# Side-chain changes in a minibinder against a helix-turn-helix DNA-binding protein

Target, a helix-turn-helix DNA-binding protein: MTLQDDPVLTPEEAARLLRMAESTLKRWRRETRKEKTQIGPHWVVLSRSRVGYRRSAIDAYLSSREQRADG

Starting binder, 83 residues: SLAVIAALEALQEKLDRTYSKVIKTLEKRLKSAEKQLKKLGKSDPKERKRIKAIIEKIYDAIDRNENASEFDTQLIQAAKAAQ

Predicted complex (target, then binder):
Amino acid sequence: MTLQDDPVLTPEEAARLLRMAESTLKRWRRETRKEKTQIGPHWVVLSRSRVGYRRSAIDAYLSSREQRADG
Amino acid sequence: SLAVIAALEALQEKLDRTYSKVIKTLEKRLKSAEKQLKKLGKSDPKERKRIKAIIEKIYDAIDRNENASEFDTQLIQAAKAAQ
């Protein structure tokens, strides 16, 4: 693992990478907290006022959503 | 690790109650604003836009309080682990 290959992205950067609205990521965080199960990519709490997303968390989310032909 | 851990657990419980109360209040305001928006329907585009802006501010406030709660919990847990 290297930090150069796994940057921490802002919610805006993560949303852009996922081609989603930042508000979608905010909604997924709220749903995750409410449902007590992970919805969307894992985030990290950077400060009292900031969260971020590691690039690897974005990639893991995308990998988990890949469709398989033979289930 | 004795009395300090008990104090940190009490602080955790107080913070949890405080954040829960604030978030519940914000959720009540959110429901009220959403009801107003539905009641307005497609009439009065200026008021509809104003209410939507209020709803977005409430979502932002909920998110900030949840982030702060998680950060404060991490600090308390780190302090407990250091005992």
């Amino acid at each position: 693992m290297t930090l150069q290959d796994d940057p921490v992205l802002t919610p805006e950067e993560a949303a852009r990478l996922l081609r989603m609205a930042e508000s979608t990521l905010k909604r997924w965080r709220r749903e995750t907290r409410k449902e007590k199960t992970q919805i969307g990519p894992h985030w990290v709490v950077l400060s009292r006022s900031r969260v971020g997303y590691r690039r690897s968390a974005i990639d893991a989310y995308l990998s988990s959503r890949e469709q398989r032909a033979d289930g | 690790s004795l009395a300090v851990i008990a104090a940190l657990e009490a602080l955790q419980e107080k913070l949890d109650r405080t954040y829960s109360k604030v978030i519940k209040t914000l959720e009540k305001r959110l429901k009220s604003a959403e009801k107003q928006l539905k009641k307005l329907g497609k009439s009065d585009p200026k008021e509809r836009k104003r209410i939507k802006a209020i709803i977005e501010k409430i979502y932002d406030a909920i998110d900030r309080n949840e982030n702060a709660s998680e950060f404060d919990t991490q600090l308390i847990q780190a302090a407990k682990a250091a005992q």

The target site combines a basic helical face (K26, R27, R29, R30, R33, K34) with a patch of strand and loop (W43, V45 to V51). The binder meets it mainly through helix 2, with Y19 and E27 contributing from helix 1. No binder here has been made or assayed, and all structures and binding effects are computed. Each mutant is built on the best design so far and compared with it.

## E66D/E70D

Both changes shorten glutamates on helix 2. E66 lies against target R33, while E70 forms a salt bridge with R33, hydrogen-bonds to W43 and touches V45. With E66D/E70D in place, the target is predicted to be engaged about as well as by the starting design, which is retained.

Both aspartates pair with R33, and D70 keeps V45 but loses W43. The added salt bridge may offset the lost hydrogen bond.

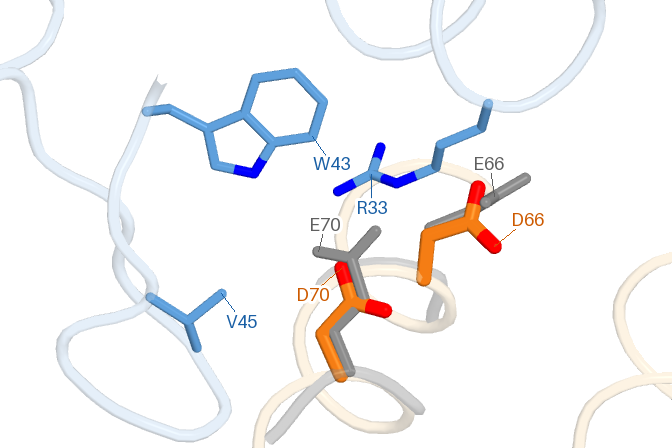
E66D/E70D near target R33, W43 and V45, with old side chains in gray, new ones in orange and target residues in blue. Only one of the repeated predictions is pictured each time, with dashes for its possible hydrogen bonds; the discussion ignores those that don't recur across predictions.

## D60E

Here D60E is examined, lengthening a helix 2 side chain that forms a salt bridge with target K26. Predicted binding is diminished, and D60 stays.

E60 scarcely reaches K26, which pairs with binder E56 instead. The charge is unchanged, so the shorter aspartate probably places its carboxylate better.

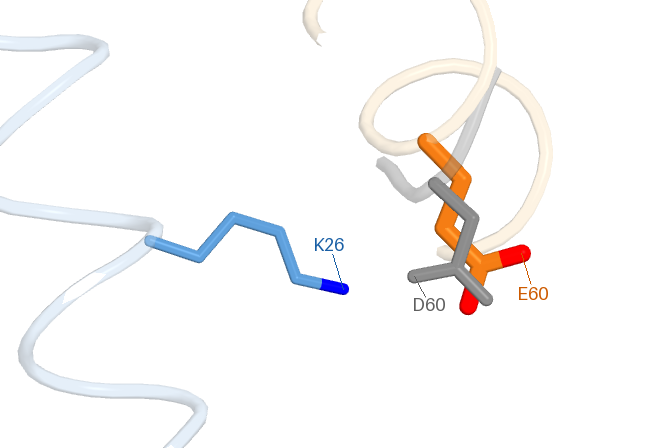
D60E beside target K26.

## Y59N/D63N

On helix 2, Y59 rests on target R30, while D63 lies against K26 and forms salt bridges with R29 and R33. The Y59N/D63N mutant is expected to bind less tightly than the starting design and is set aside.

N59 makes no lasting contact, N63 keeps only a hydrogen bond to R33, and binder N67 leaves target V51. Lost packing or lost charge could each be responsible.

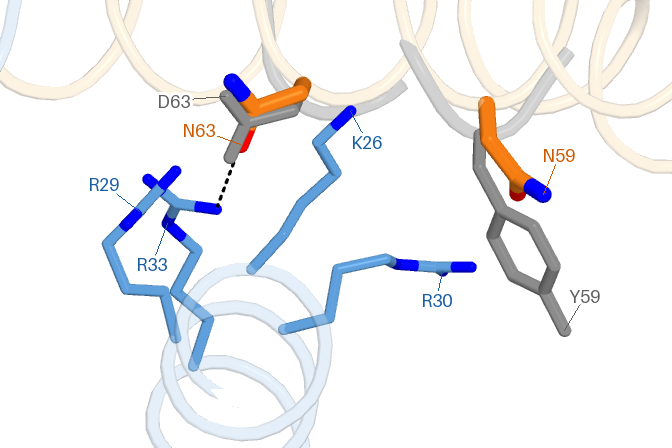
Y59N/D63N with target K26, R29, R30 and R33.

## Y59L/E66M

Two aliphatic side chains replace Y59, which lies on target R30, and E66, which lies on R33. With Y59L/E66M in place, modelled engagement of the target improves, and this becomes the best design so far.

L59 sits against K26 and M66 against R33. Binder E56 gains a salt bridge with K26 and F71 reaches target L46, while E70 loses its bond to W43. Lysine and arginine have long hydrocarbon stems that plausibly suit nonpolar partners, although neither change can be credited separately.

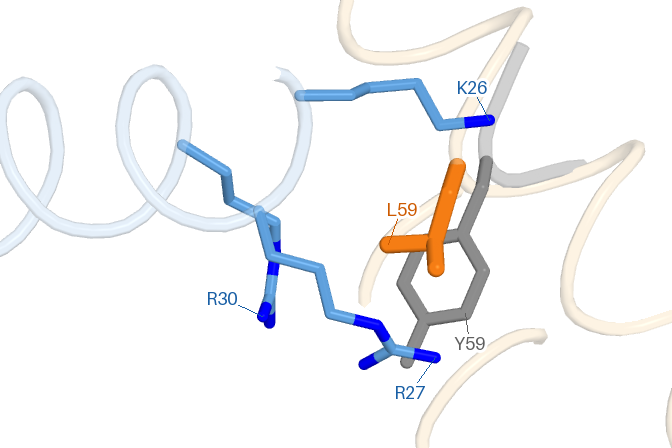
Y59L with target K26, R27 and R30.

## E56Y/D63E

Here E56Y/D63E is examined. On helix 2, E56 pairs with target K26, and D63 touches K26 while bridging R29 and R33. Predicted binding falls sharply, and neither change is kept.

Y56 finds no stable partner, and E63 keeps both salt bridges but leaves K26. The binder also loses the contacts of E27 with R30 and of N67 with V51. Removing two partners of K26 may matter, but the share of each change is unknown.

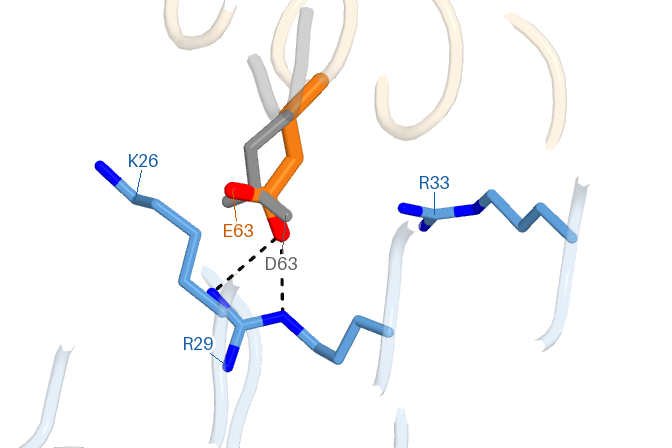
D63E with target K26, R29 and R33.

## L59E

This change puts a carboxylate in place of the leucine lying against target K26. Taken alone, L59E is predicted to loosen binding, so leucine remains.

E59 forms a salt bridge with R30, which binder I62 now also touches, but the contacts of E56 with K26 and of F71 with L46 disappear. Even on this basic face, nonpolar packing at position 59 seems worth more than another charge pair.

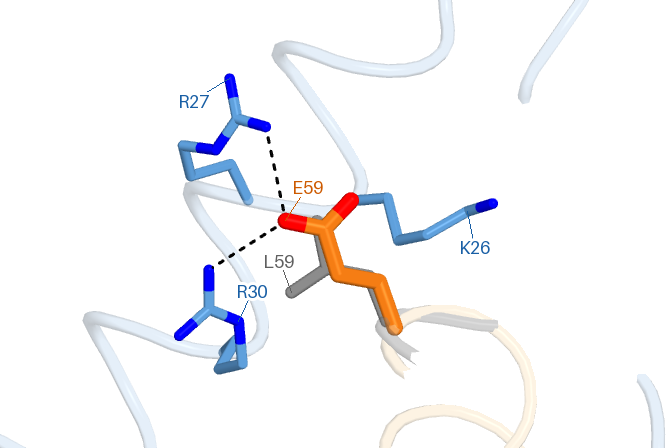
L59E with target K26, R27 and R30.

## L59M

The same leucine beside target K26 is exchanged for the more flexible methionine. With L59M in place, the target is expected to be engaged about as well as by the best design so far, which keeps L59.

M59 lies along R27 and R30 instead. The position appears to accept either aliphatic side chain, with some freedom in which basic residue it covers.

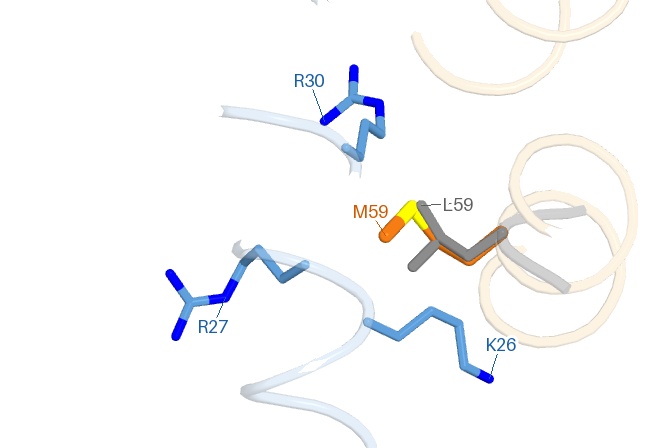
L59M with target K26, R27 and R30.

## N67D

Here N67D is examined, adding charge to a helix 2 residue that hydrogen-bonds to target R33 and touches V51. Computed binding is greatly diminished, and N67 stays.

D67 forms a salt bridge with R33 but leaves V51. Binder E56, D60 and D63 all turn to R30, while E27 loses R30 and D63 loses K26 and R29. A further charge near D63 and E70 may upset the network of pairings, and it is probably a poor neighbour for the nonpolar V51.

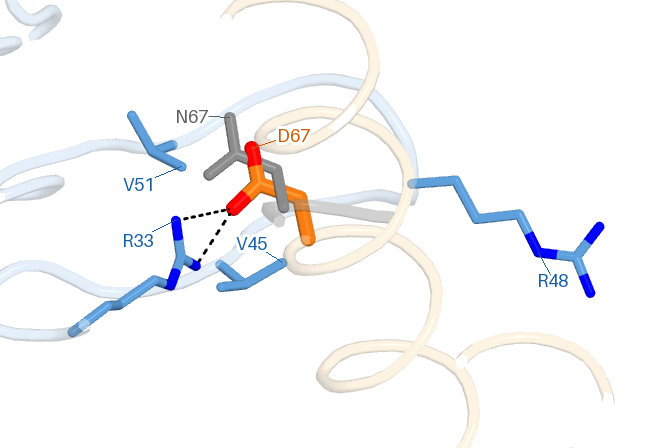
N67D with target R33, V45, R48 and V51.

## F71L

F71, on helix 2, spreads across target V45, L46, S47 and R48. On its own, F71L is predicted to bind less tightly than the best design so far and is dropped.

L71 reaches only S47 and R48, and the main-chain hydrogen bond between binder A68 and target R48 is lost. Leucine is probably too small to cover the strand as a ring does.

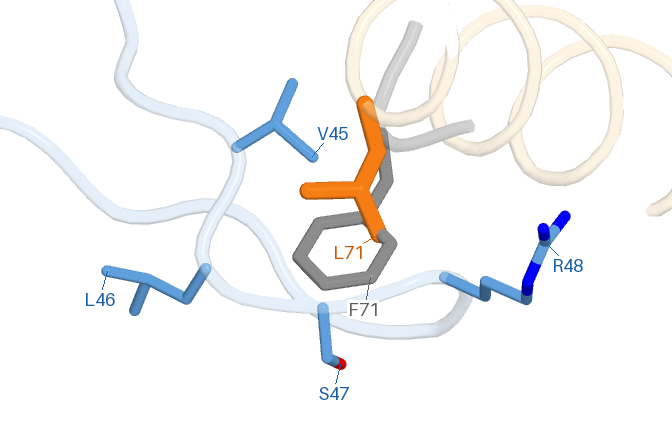
F71L with target V45, L46, S47 and R48.

## D60W

A large aromatic residue replaces the aspartate paired with target K26. With D60W in place, modelled engagement is poorer, and aspartate is retained.

W60 only grazes K26, so the salt bridge goes without compensating packing. Together with D60E, this suggests that the position needs both negative charge and short reach.

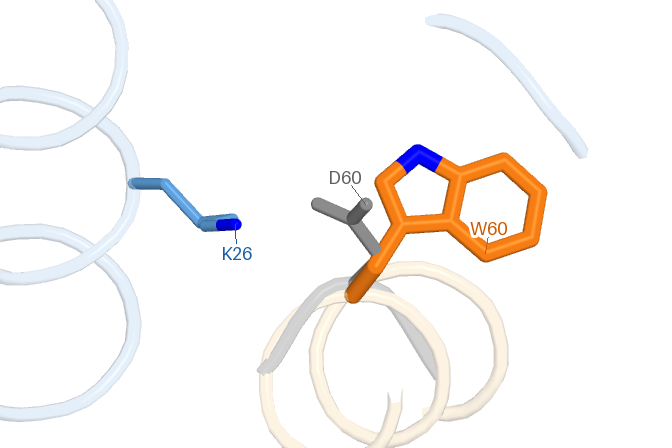
D60W beside target K26.

## L30M

Here L30M is examined, at a helix 1 position that makes only marginal contact with target R30. Predicted binding is reduced, and L30 stays.

M30 does settle against R30, so the contacts do not explain the result.

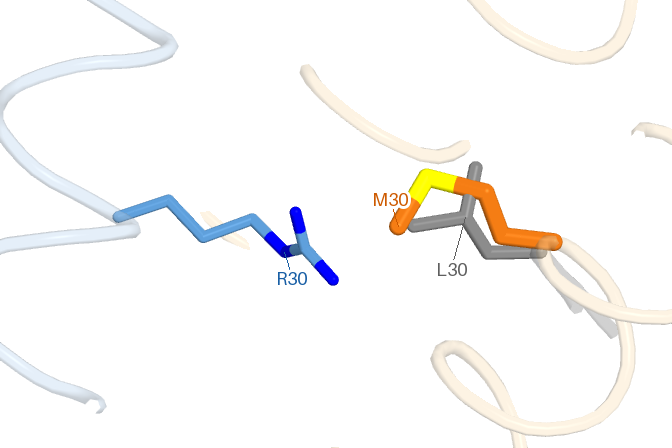
Binder change L30M beside target R30.

## F71Y

This change adds a hydroxyl to the ring covering target V45 through R48. The F71Y mutant is expected to bind about as tightly as the best design so far, which keeps F71.

Y71 touches the same four residues. Set beside F71L, this suggests that the ring matters and the hydroxyl adds little.

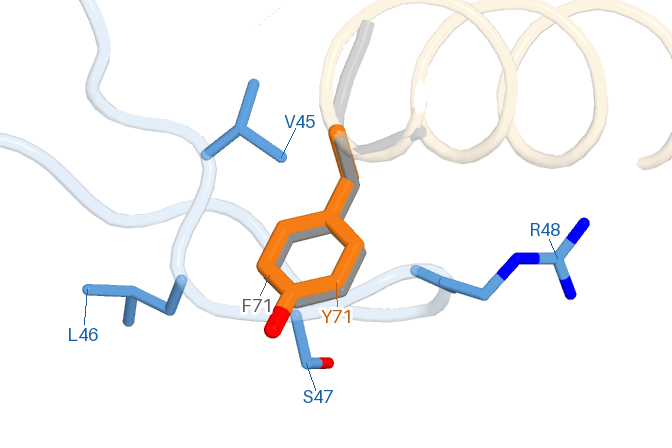
F71Y with target V45, L46, S47 and R48.

## Q74I

Q74 lies one turn beyond F71 and just brushes target V45. With Q74I in place, the target is predicted to be engaged better, and the change is carried forward.

I74 rests on V45, a hydrophobic pairing that probably accounts for the gain. Nearby, binder N67 trades its hydrogen bond with R33 for bonds to the backbone of S47 and R48. A68 loses its main-chain bond to R48, and F71 leaves L46.

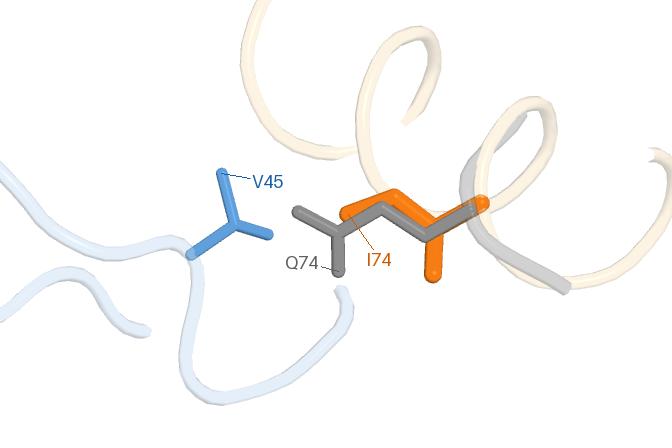
Q74I beside target V45.

## Y19Q

Here Y19Q is examined. On helix 1, Y19 hydrogen-bonds to target R48 in the starting design but hardly touches it in the best design so far. Predicted binding is enhanced, and Q19 is adopted.

Q19 has no persistent target contact, but binder D72 now lies against R48. Removing the ring may give R48 room to settle, although the contacts offer only this indirect explanation.

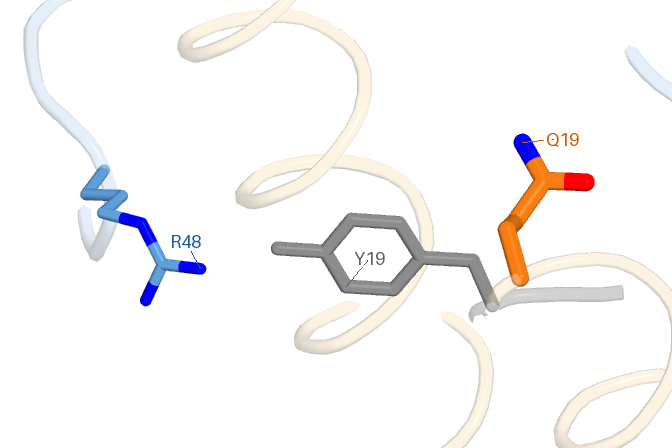
Y19Q near target R48.

## I74V

This change trims one carbon from the isoleucine resting on target V45. By itself, I74V is expected to weaken binding, so isoleucine remains.

V74 no longer holds contact with V45. The position seems to need a side chain that is both nonpolar and long enough to span the gap.

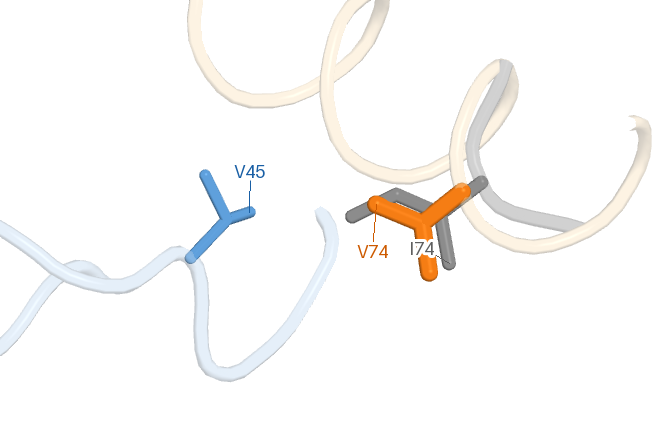
I74V beside target V45.

## E27D

E27, on helix 1, now forms salt bridges with both target R30 and K34. With E27D in place, computed engagement is poorer, and glutamate is kept.

D27 pairs only with R30, probably because it is too short to serve both partners. Binder N67 also returns from the backbone of S47 and R48 to R33, and A68 regains its main-chain bond to R48.

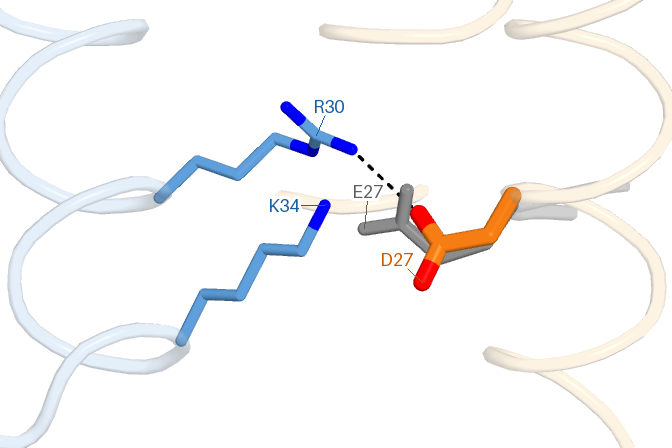
E27D with target R30 and K34.

## The resulting design

The best design overall carries Y19Q/Y59L/E66M/Q74I. It is predicted to bind far better than the starting design, and its interface is modelled with confidence.

Final binder: SLAVIAALEALQEKLDRTQSKVIKTLEKRLKSAEKQLKKLGKSDPKERKRIKAIIEKILDAIDRNMNASEFDTILIQAAKAAQ

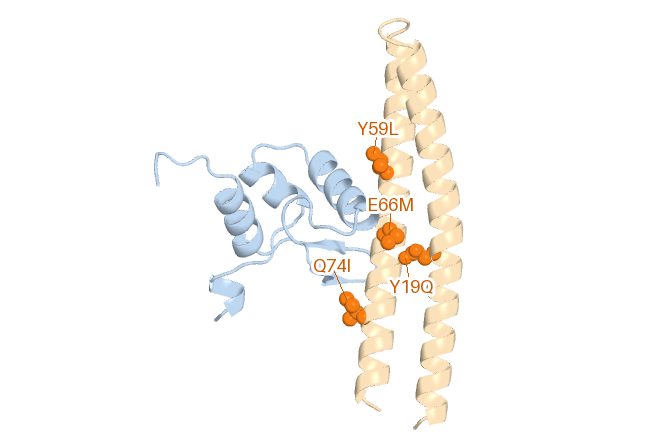
The final complex, with the target in pale blue, the binder in pale orange and side chains that differ from the start as orange spheres.

## What the predictions favor

On the target's basic helix, the predictions favor carboxylates of the appropriate length. Binder E27 spans R30 and K34, and the shorter D60 meets K26. E56 pairs with K26 and R27, D63 with R29 and R33, and E70 with R33, although these three were changed only alongside other residues. Among the acids, nonpolar side chains cover the arginine stems: leucine or methionine at 59, I62 on R30, and M66 on R33, the last introduced only together with L59.

On the strand and loop, the predictions favor an aromatic ring at binder position 71, isoleucine at 74 against V45, and a neutral asparagine at 67 that touches V51 and bonds to the target backbone. A68 and D72 lie against R48, and glutamine is preferred to tyrosine at nearby position 19.

The changes to avoid are added negative charge at 59 and especially 67, smaller side chains at 27, 71 and 74, larger ones at 60, and methionine at 30. Although the site is rich in positive charge, a new salt bridge is not predicted to help where it displaces packing or disturbs existing pairs.